# Antibody Fv variants against a DUF2795 domain-containing protein

The starting design is an antibody Fv that sits against a largely helical surface of a DUF2795 domain-containing protein from Actinomycetaceae, touching it with all three heavy-chain CDR loops and with CDR-L1 and CDR-L3. All structures and binding changes here are computed from predicted interfaces, not measured.

Target sequence: MREIYEQLAKGLFPIADQVRDDGESGLEELEYLYKYDPAAAISSASDTLINHDVKLPDHLYELFKQVGQPGDYLDEDFADLEEIYLRQ

Starting design: VH: QVQLQQSGPRLVRPSQTLSLTCAISGDSISSSLVIWSWIRQSPSRGLEWLGRTLYAGRWRNEYAVSVKSRITVNPDTSRNQFTLQLNSVTPEDTALYYCARFNIRDDDDDREYWGQGTLVTVSS VL: QSALTQPASVSGSPGQSITISCTGTSSDVGEDYEVTWYQQHPDKAPKVLLYYNSRRASGVSSRFSGSKSGNTASLTISGLQAEDQADYHCSSLLFFSTWVFGGGTKLTVL

Folding the sequences together gives this model.
């Protein structure tokens, strides 16, 4: 689980930082939050992607899928990201 | 300066709900990198973390396993405060209750602020 | 929820050094986690002494120092003074922003 979260953060946080506006968390804030709450940090970065309608790269989608199943802590985050990912 | 001001009843009867409020000044409850927690202290159990809320794209709540079935921590953005509700209390819930603000940012001397404490007695 | 293990009490004479341990597991005190130390005088809220294992909070004397090795964090107080007589707690902020506290240590200055 920790290794998957680390891989997600490594890929997701730079994307969130690139697309964010001033009211959303940047890379340094995301990395600080990750140190104490990896799931919350990933959720914050995911919200940025969702707000900007950004499609996950394929490899991040497959990683997130492993930690975003129904009943998982990030299940709502994944559901929203999956909806964007699967759009035609 | 960040200040946390606690309020709520000091006496609660067994089986009732304990409700406490922590009002925040000098900061926003929606601040990033901030964890808003409730902690209690008793002679028999020492310091015991109960639960927290934080804003990370959405409000995220976590609770200690020992109270998870009975506890709710609610942010109130309109009043800039957060609350503790603990249902079905027993005399074992008698404790000094604290709210706390934890800022996880490195090198910030303002990392932790604690409320003044509220002694709550659960008794008939 | 398991508490971190601290000795229940320690004592020392003025001028001596003492060390208080805080022992957990790789899931709470180990390499990936940071320990906070608190001082609590009677009838007062806990006050942060050290955070990130060893970094002193503003206004805290250099007589207070911290370290961590394996799954044990240590608070060392050198040059003991009467006002150091207090309760000392450790805590760790865990994965998912949950906290765990040590059982507390009562320091007596003889």
């Amino acid at each position: 689980m920790r290794e998957i979260y680390e891989q997600l953060a490594k890929g997701l946080f730079p994307i969130a930082d690139q697309v964010r506006d001033d009211g959303e968390s940047g890379l340094e804030e995301l990395e600080y939050l990750y140190k104490y709450d990896p799931a919350a940090a990933i959720s914050s970065a995911s919200d940025t992607l969702i707000n900007h309608d950004v499609k996950l790269p394929d490899h991040l989608y497959e990683l997130f899928k492993q930690v975003g199943q129904p009943g998982d802590y990030l299940d709502e985050d994944f559901a929203d990201l999956e909806e964007i990912y699967l759009r035609q | 300066q960040v200040q946390l001001q606690q309020s709520g009843p000091r006496l609660v009867r067994p089986s009732q709900t304990l409700s406490l409020t922590c009002a925040i000044s000098g900061d926003s409850i929606s601040s990033s990198l901030v964890i808003w927690s409730w902690i209690r202290q008793s002679p028999s159990r020492g310091l015991e973390w109960l639960g927290r809320t934080l804003y990370a794209g959405r409000w995220r709540n976590e609770y200690a396993v020992s109270v998870k079935s009975r506890i709710t921590v609610n942010p109130d953005t309109s009043r800039n405060q957060f609350t503790l509700q603990l249902n079905s209390v027993t005399p074992e819930d008698t404790a000094l209750y604290y709210c706390a603000r934890f800022n996880i940012r490195d090198d910030d001397d303002d990392r932790e602020y604690w409320g003044q404490g509220t002694l709550v007695t659960v008794s008939s | 929820q398991s508490a971190l293990t601290q000795p229940a009490s320690v004592s020392g004479s003025p001028g001596q050094s003492i060390t208080i341990s805080c022992t957990g597991t790789s899931s709470d005190v180990g390499e990936d986690y940071e320990v906070t130390w608190y001082q609590q005088h009677p009838d007062k809220a806990p006050k942060v002494l050290l955070y990130y294992n060893s970094r002193r909070a503003s206004g805290v004397s250099s007589r207070f120092s911290g370290s961590k090795s394996g799954n044990t964090a240590s608070l060392t107080i050198s040059g003991l003074q009467a006002e150091d007589q207090a309760d000392y707690h450790c805590s760790s902020l865990l994965f998912f922003s949950t906290w765990v506290f040590g059982g507390g240590t009562k320091l007596t200055v003889l």

Numbering runs sequentially along each chain and follows no antibody scheme. Binder residues are always marked heavy or light, and all other residues belong to the target.

At the centre, heavy L33, heavy I104 and heavy D106 cover a target helix carrying E29, Y32, L33 and Y36, while heavy R111 hydrogen-bonds to Y36. In CDR-H2, heavy R52 pairs with target D37, and heavy R58 and heavy R60 both reach D77. In CDR-L1, light D32 and light E34 form salt bridges with R2 and K35 respectively. CDR-L3 lays light F95 against R2 and P38, and light F96 against Y5 and A39.

Each variant is built on, and compared with, the current lead, which at first is the starting design.

1. Heavy G57N changes a CDR-H2 glycine that only grazes target S44 and D47. The variant comes out far ahead in the prediction and becomes the current lead. The asparagine rests against E24 and hydrogen-bonds to S25, S44 and T48, including the backbone of both serines. Nearby, heavy R58 trades its salt bridge with D80 for one with D47. An amide can both donate and accept hydrogen bonds, so it probably satisfies a polar patch that glycine leaves unused.

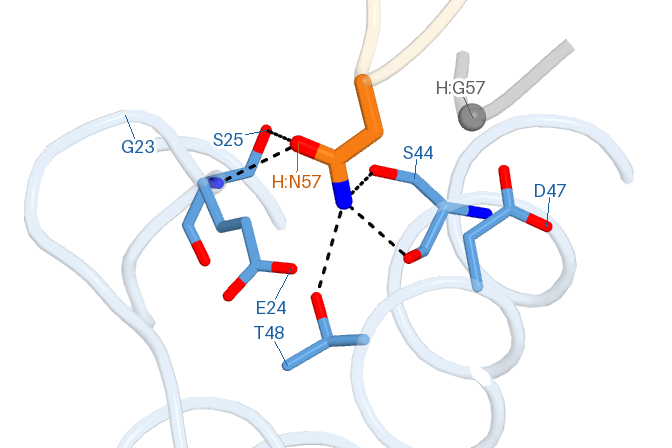
Heavy G57N, with the old residue in gray, the new side chain in orange and target residues including E24, S25, S44 and T48 in blue. Here and below, any dashes link polar atoms that lie close in one sampled model; the text goes by what most predictions agree on, which may be fewer bonds.

2. Light S97G changes a CDR-L3 serine that lies against target D37, hydrogen-bonds to it, and makes a backbone-to-backbone hydrogen bond with Y36. It scores above the current lead and is carried forward. The glycine keeps only faint contact with Y36 and D37, while light D32 settles against R2. The contacts do not readily explain the gain, though a change in the loop's shape is possible.

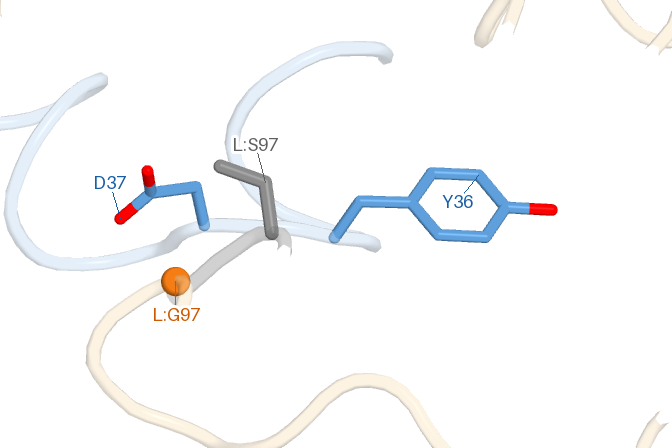
Light S97G beside target Y36 and D37.

3. Heavy N57Y + light F95E alters both the asparagine bonded to target S25, S44 and T48 and the phenylalanine lying against R2, Y5 and P38. The pair falls far behind in the prediction. The tyrosine hydrogen-bonds to E24 and N51 but gives up the asparagine's network. The glutamate forms a salt bridge with R2, which loses its contacts with light D32 and light Y33. Either change could be responsible, since each gains polar contacts at the expense of existing ones.

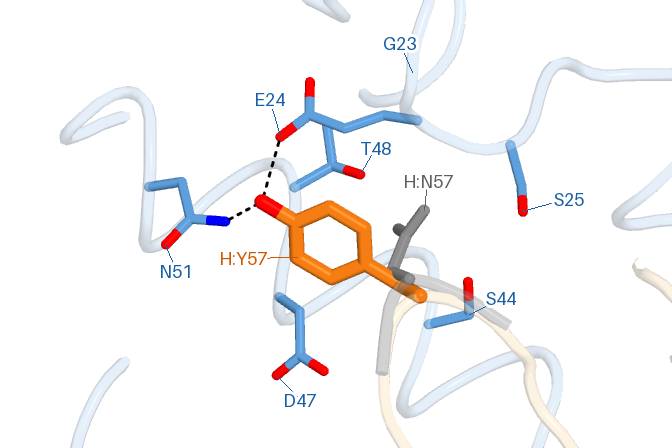
Heavy N57Y among target E24, S25, S44, D47, T48 and N51.

4. Heavy N57Y + heavy R58Y replaces the same asparagine together with its neighbour, which hydrogen-bonds to target S43 and forms salt bridges with D47 and D77. This variant scores far below the current lead. Both rings lean on D47, and heavy Y57 also on E24, but the polar bonds of both positions are gone. Heavy N57Y is shared with variant 3, which suggests that a bulky ring suits this site poorly, although neither variant isolates it.

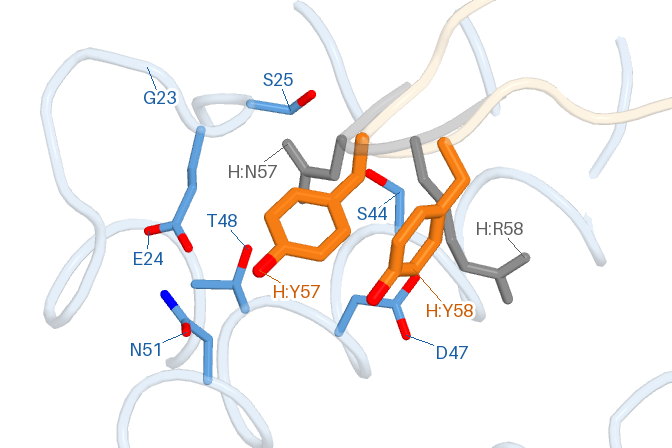
Heavy N57Y + heavy R58Y with target E24, S25, S44, D47 and T48.

5. Heavy R111E + light E34V changes two residues near target Y36: the arginine hydrogen-bonds to it, and the glutamate just brushes it in the current lead. The prediction is about level, and the changes are not kept. Neither new residue holds a steady contact, and light D32 and light Y33 let go of R2. These polar contacts appear to contribute little, so losing the CDR-L1 contacts with R2 is unlikely to explain variant 3 alone.

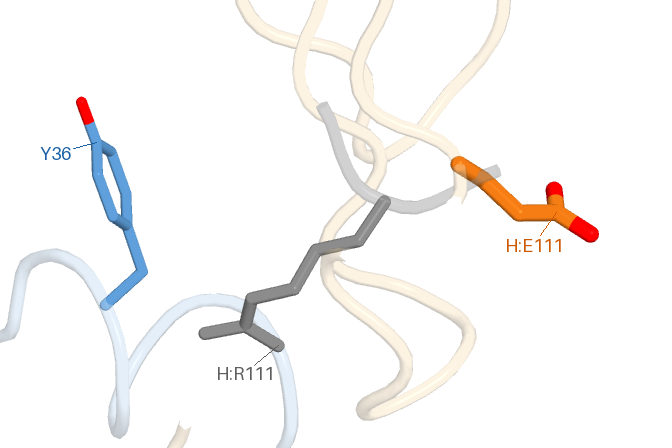
Heavy R111E near target Y36.

6. Light F95I + light G97K replaces the ring against target R2, Y5 and P38 and the glycine that skims Y36 and D37. The variant scores about even with the current lead, which stays. The isoleucine makes only glancing contact, whereas the lysine lies against D37 and hydrogen-bonds through its backbone to Y36. A loss at one position may offset a gain at the other, or both may be tolerant. Either way, light position 97 has room for a long side chain.

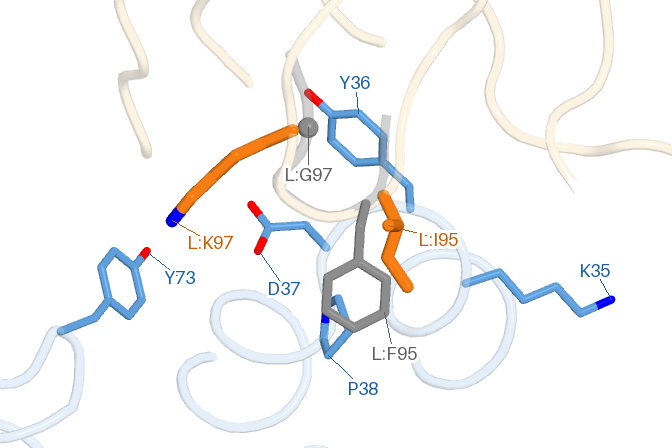
Light F95I + light G97K with target K35, Y36, D37 and P38, the old binder overlaid on the new pose.

7. Heavy I104M + light T98E changes a CDR-H3 isoleucine that now sits against target Y32 and Y36, along with a CDR-L3 threonine that has no stable contact. Together they are expected to help, and both enter the current lead. The methionine lies against target L33 and Y36, while the glutamate stays off the target. A flexible, unbranched side chain may fit this hydrophobic helix face better, but the gain cannot be assigned to either change alone.

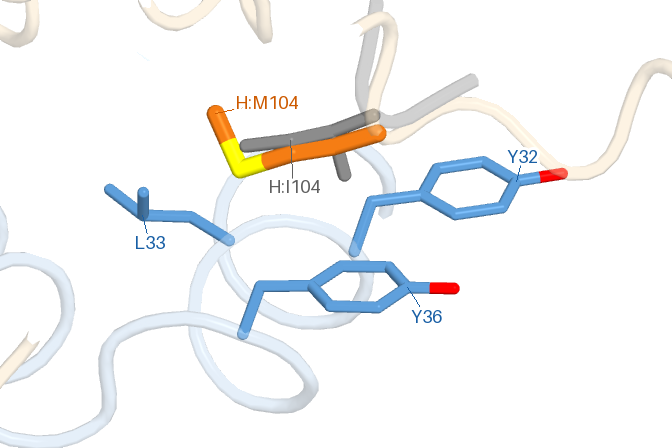
Heavy I104M against target Y32, L33 and Y36.

8. Heavy L33I changes the CDR-H1 leucine that covers target E29, Y32 and L33. Predicted binding hardly moves, so the leucine stays. The isoleucine keeps E29 and Y32 but no longer reaches target L33, and heavy R105 comes into contact with Y32. The site seems to accept either branching pattern in a hydrophobic side chain of this size.

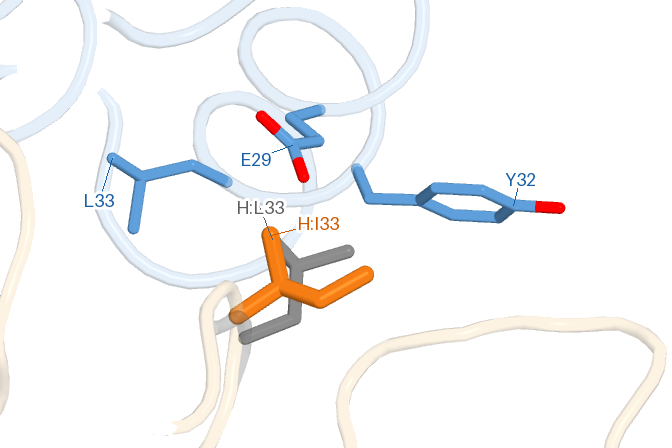
Heavy L33I next to target E29, Y32 and L33.

9. Heavy D106E + heavy R111P alters the CDR-H3 aspartate resting on target Y32 and the arginine bonded to Y36. The result is a near tie in the prediction, and neither change is kept. The longer glutamate adds a salt bridge with K35 and a hydrogen bond to Y36, while the proline makes no lasting contact. The new bonds may merely replace the lost one, or may be worth little more than bonds to water.

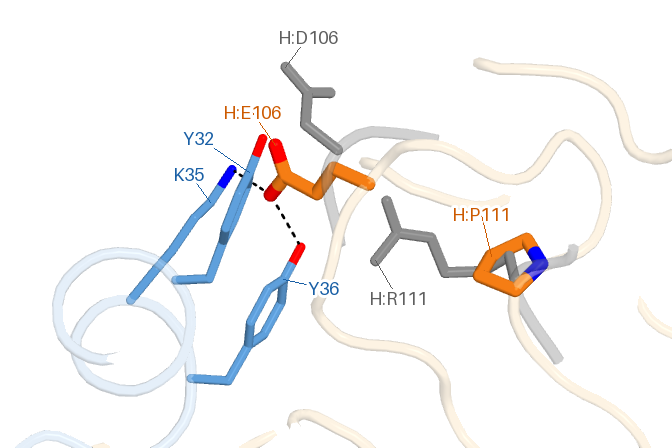
Heavy D106E + heavy R111P with target Y32, K35 and Y36.

10. Light D32N swaps an aspartate for its neutral counterpart where it lies against target R2 and forms a salt bridge. It scores about the same as the current lead and is not carried forward. The asparagine still touches R2 without the charge pair, which suggests that this salt bridge is dispensable, in line with variant 5.

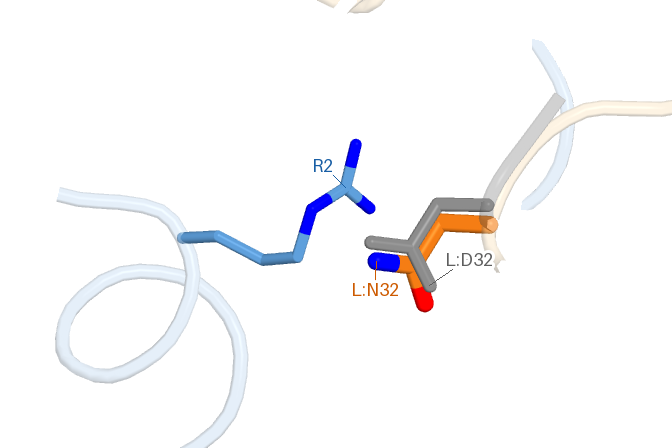
Light D32N beside target R2.

11. Light F96N changes the CDR-L3 phenylalanine that rests on target A39 and Y73 in the current lead. The change is expected to hurt, and the phenylalanine stays. The asparagine loses both partners and only grazes D37, and light Y33 loses its hydrogen bond to R2. A small polar side chain probably cannot cover the nonpolar surface offered by an alanine and a tyrosine ring.

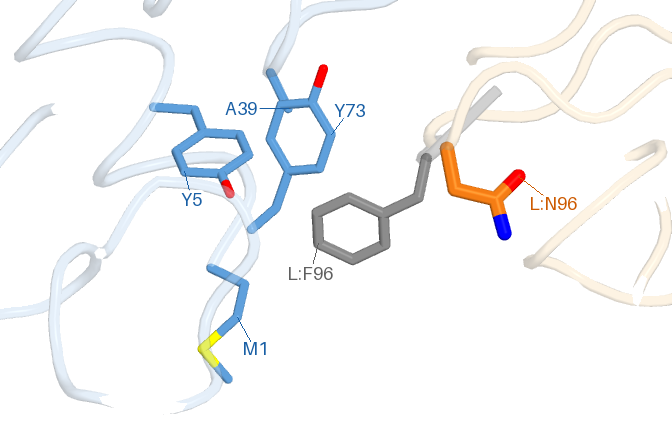
Light F96N with target M1, Y5, A39 and Y73.

12. Heavy D106P puts proline in place of the aspartate that touches target Y32. The prediction shows no real difference, and the current lead stands. Proline touches Y32 as well, and light E34 picks up a hydrogen bond to Y36. The position apparently needs no negative charge and tolerates a more constrained backbone.

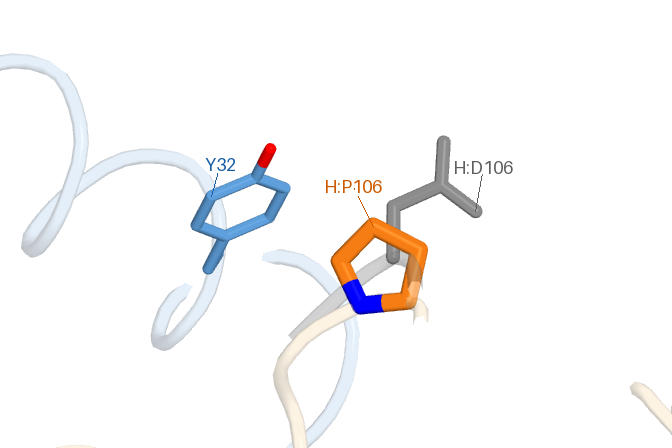
Heavy D106P next to target Y32.

13. Light D32E + light Y52M lengthens the acid paired with target R2 and replaces a CDR-L2 tyrosine in marginal contact with Y36. The variant comes out roughly level in the prediction and is not kept. The glutamate still touches R2, but it loses the salt bridge and sits near the like-charged E6. The methionine just reaches K35. Both positions seem peripheral enough to absorb these shifts.

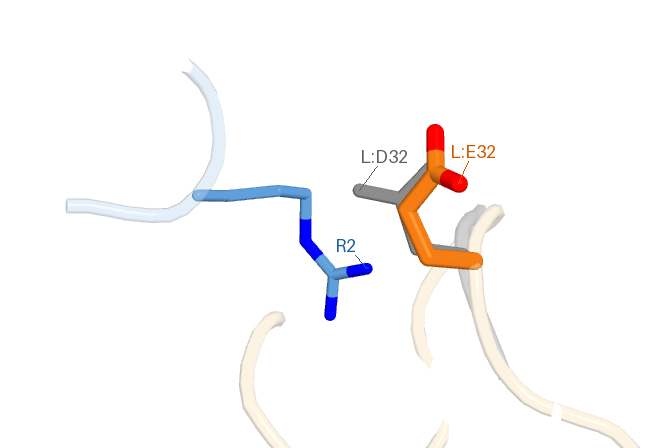
Light D32E near target R2.

14. Heavy R60H + light Y52N changes that same tyrosine and a CDR-H2 arginine, which now lies along target A40, S43 and S44, hydrogen-bonds to S43 and pairs with D47. The pair scores below the current lead. Histidine retains only A40, and the asparagine has no steady contact. The lost arginine contacts are the likelier cause, given how little light Y52 touches, but the two changes are not separated here.

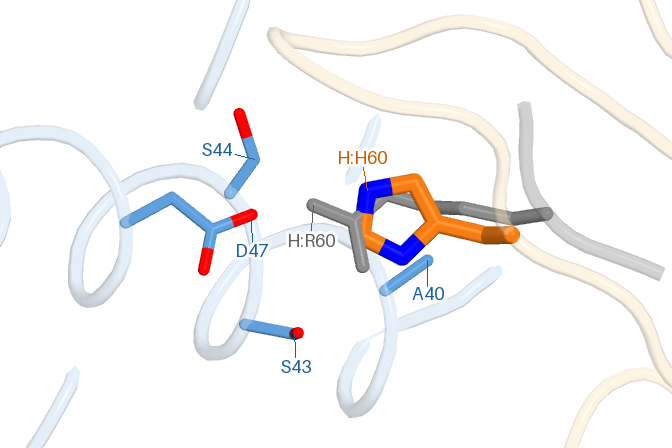
Heavy R60H with target A40, S43, S44 and D47.

15. Heavy R60Y exchanges the same arginine, spanning target A40 to D47, for a tyrosine. It scores on a par with the current lead, which keeps the arginine. The ring covers A40, S43 and S44, with hydrogen bonds to S43 and the backbone of S44. Nearby, heavy L54, heavy A56 and heavy E62 gain contacts. The D47 salt bridge is gone, so reaching along this helix with a hydrogen-bonding group seems to matter more than charge.

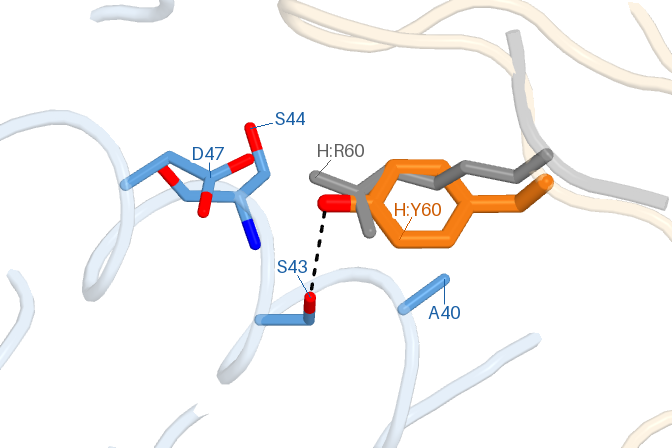
Heavy R60Y alongside target A40, S43, S44 and D47.

16. Heavy D106V places a small, branched hydrophobic residue where the aspartate meets target Y32. It is expected neither to help nor to hurt, and is not kept. The valine has no consistent target contact, while heavy R105 moves against Y32. Taken with variants 9 and 12, this suggests that heavy position 106 carries little of the interface.

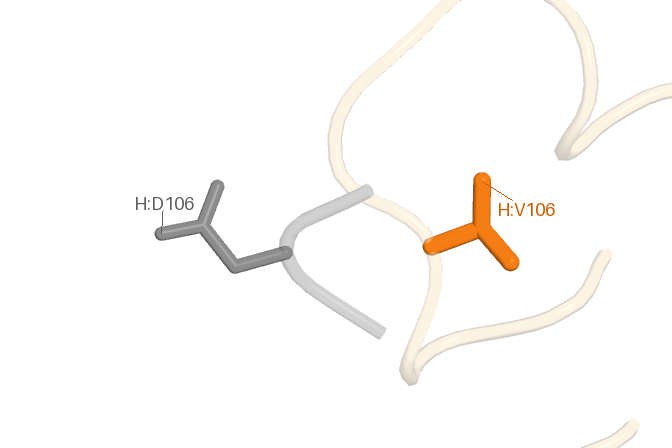
Heavy D106V, with the old binder overlaid on the new pose and no target residue near enough to draw.

17. Heavy N57Q lengthens the amide that rests on target E24 and bonds to S25, S44 and T48. Predicted binding is essentially unchanged, and the asparagine stays. Glutamine preserves the E24 contact and the hydrogen bonds to S44 and T48, losing the one to the S25 backbone. Set beside glycine and tyrosine, this points to an amide engaging S44 and T48 as the useful feature, with some latitude in length.

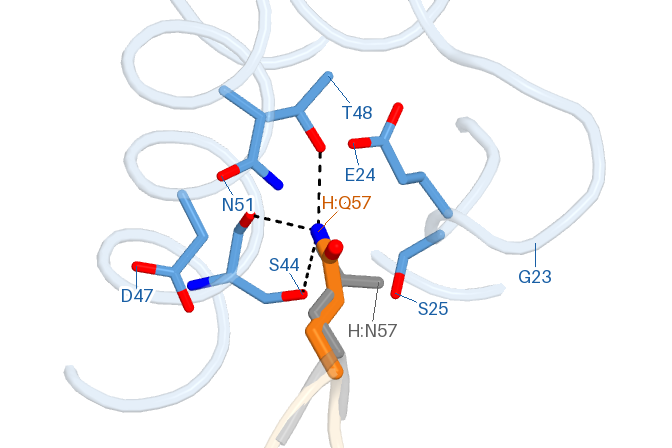
Heavy N57Q among target E24, S25, S44 and T48.

18. Heavy R60N puts a short amide in place of the arginine that runs along target A40, S43 and S44 to D47. The variant comes out far behind in the prediction. The asparagine touches A40 and hydrogen-bonds to Y73 but misses S43, S44 and D47. Heavy N57 also loses its hold on E24, S25 and T48. A large side chain at heavy position 60 may therefore help seat the rest of CDR-H2, which fits the results for both tyrosine and histidine.

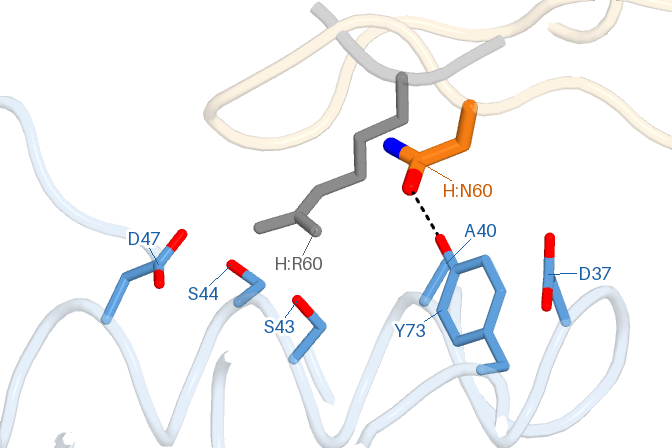
Heavy R60N with target A40, S43, S44, D47 and Y73.

The best design overall is variant 7, which carries heavy G57N + heavy I104M + light S97G + light T98E. It scores far above the starting design, and its interface is predicted with confidence.

Final design: VH: QVQLQQSGPRLVRPSQTLSLTCAISGDSISSSLVIWSWIRQSPSRGLEWLGRTLYANRWRNEYAVSVKSRITVNPDTSRNQFTLQLNSVTPEDTALYYCARFNMRDDDDDREYWGQGTLVTVSS VL: QSALTQPASVSGSPGQSITISCTGTSSDVGEDYEVTWYQQHPDKAPKVLLYYNSRRASGVSSRFSGSKSGNTASLTISGLQAEDQADYHCSSLLFFGEWVFGGGTKLTVL

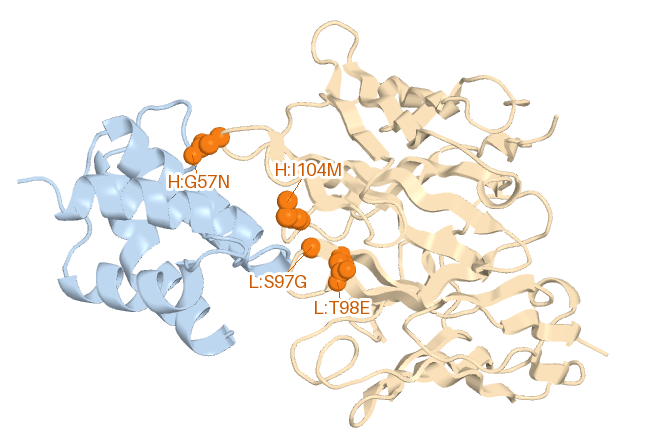
The whole final complex, with the target in pale blue, the binder in pale orange and the side chains that differ from the start as orange spheres.

Against this target, the predictions most clearly favor a CDR-H2 fitted to the polar surface around S43, S44 and T48. Heavy position 57 does best with an amide, either asparagine or glutamine, and heavy position 60 with a large hydrogen-bonding side chain, either arginine or tyrosine. They also favor nonpolar cover, with phenylalanine at light position 96 over A39 and Y73, and accept leucine or isoleucine at heavy position 33 against Y32. Methionine at heavy position 104, over target L33 and Y36, is favored in combination with light T98E. Glycine is preferred to serine at light position 97.

The predictions argue against glycine, and probably tyrosine, at heavy position 57. They also disfavor asparagine, and probably histidine, at heavy position 60, and a small polar residue such as asparagine at light position 96. Heavy positions 106 and 111 and light positions 32 and 34 tolerate the changes tried, and adding or removing salt bridges among them makes little difference to predicted binding.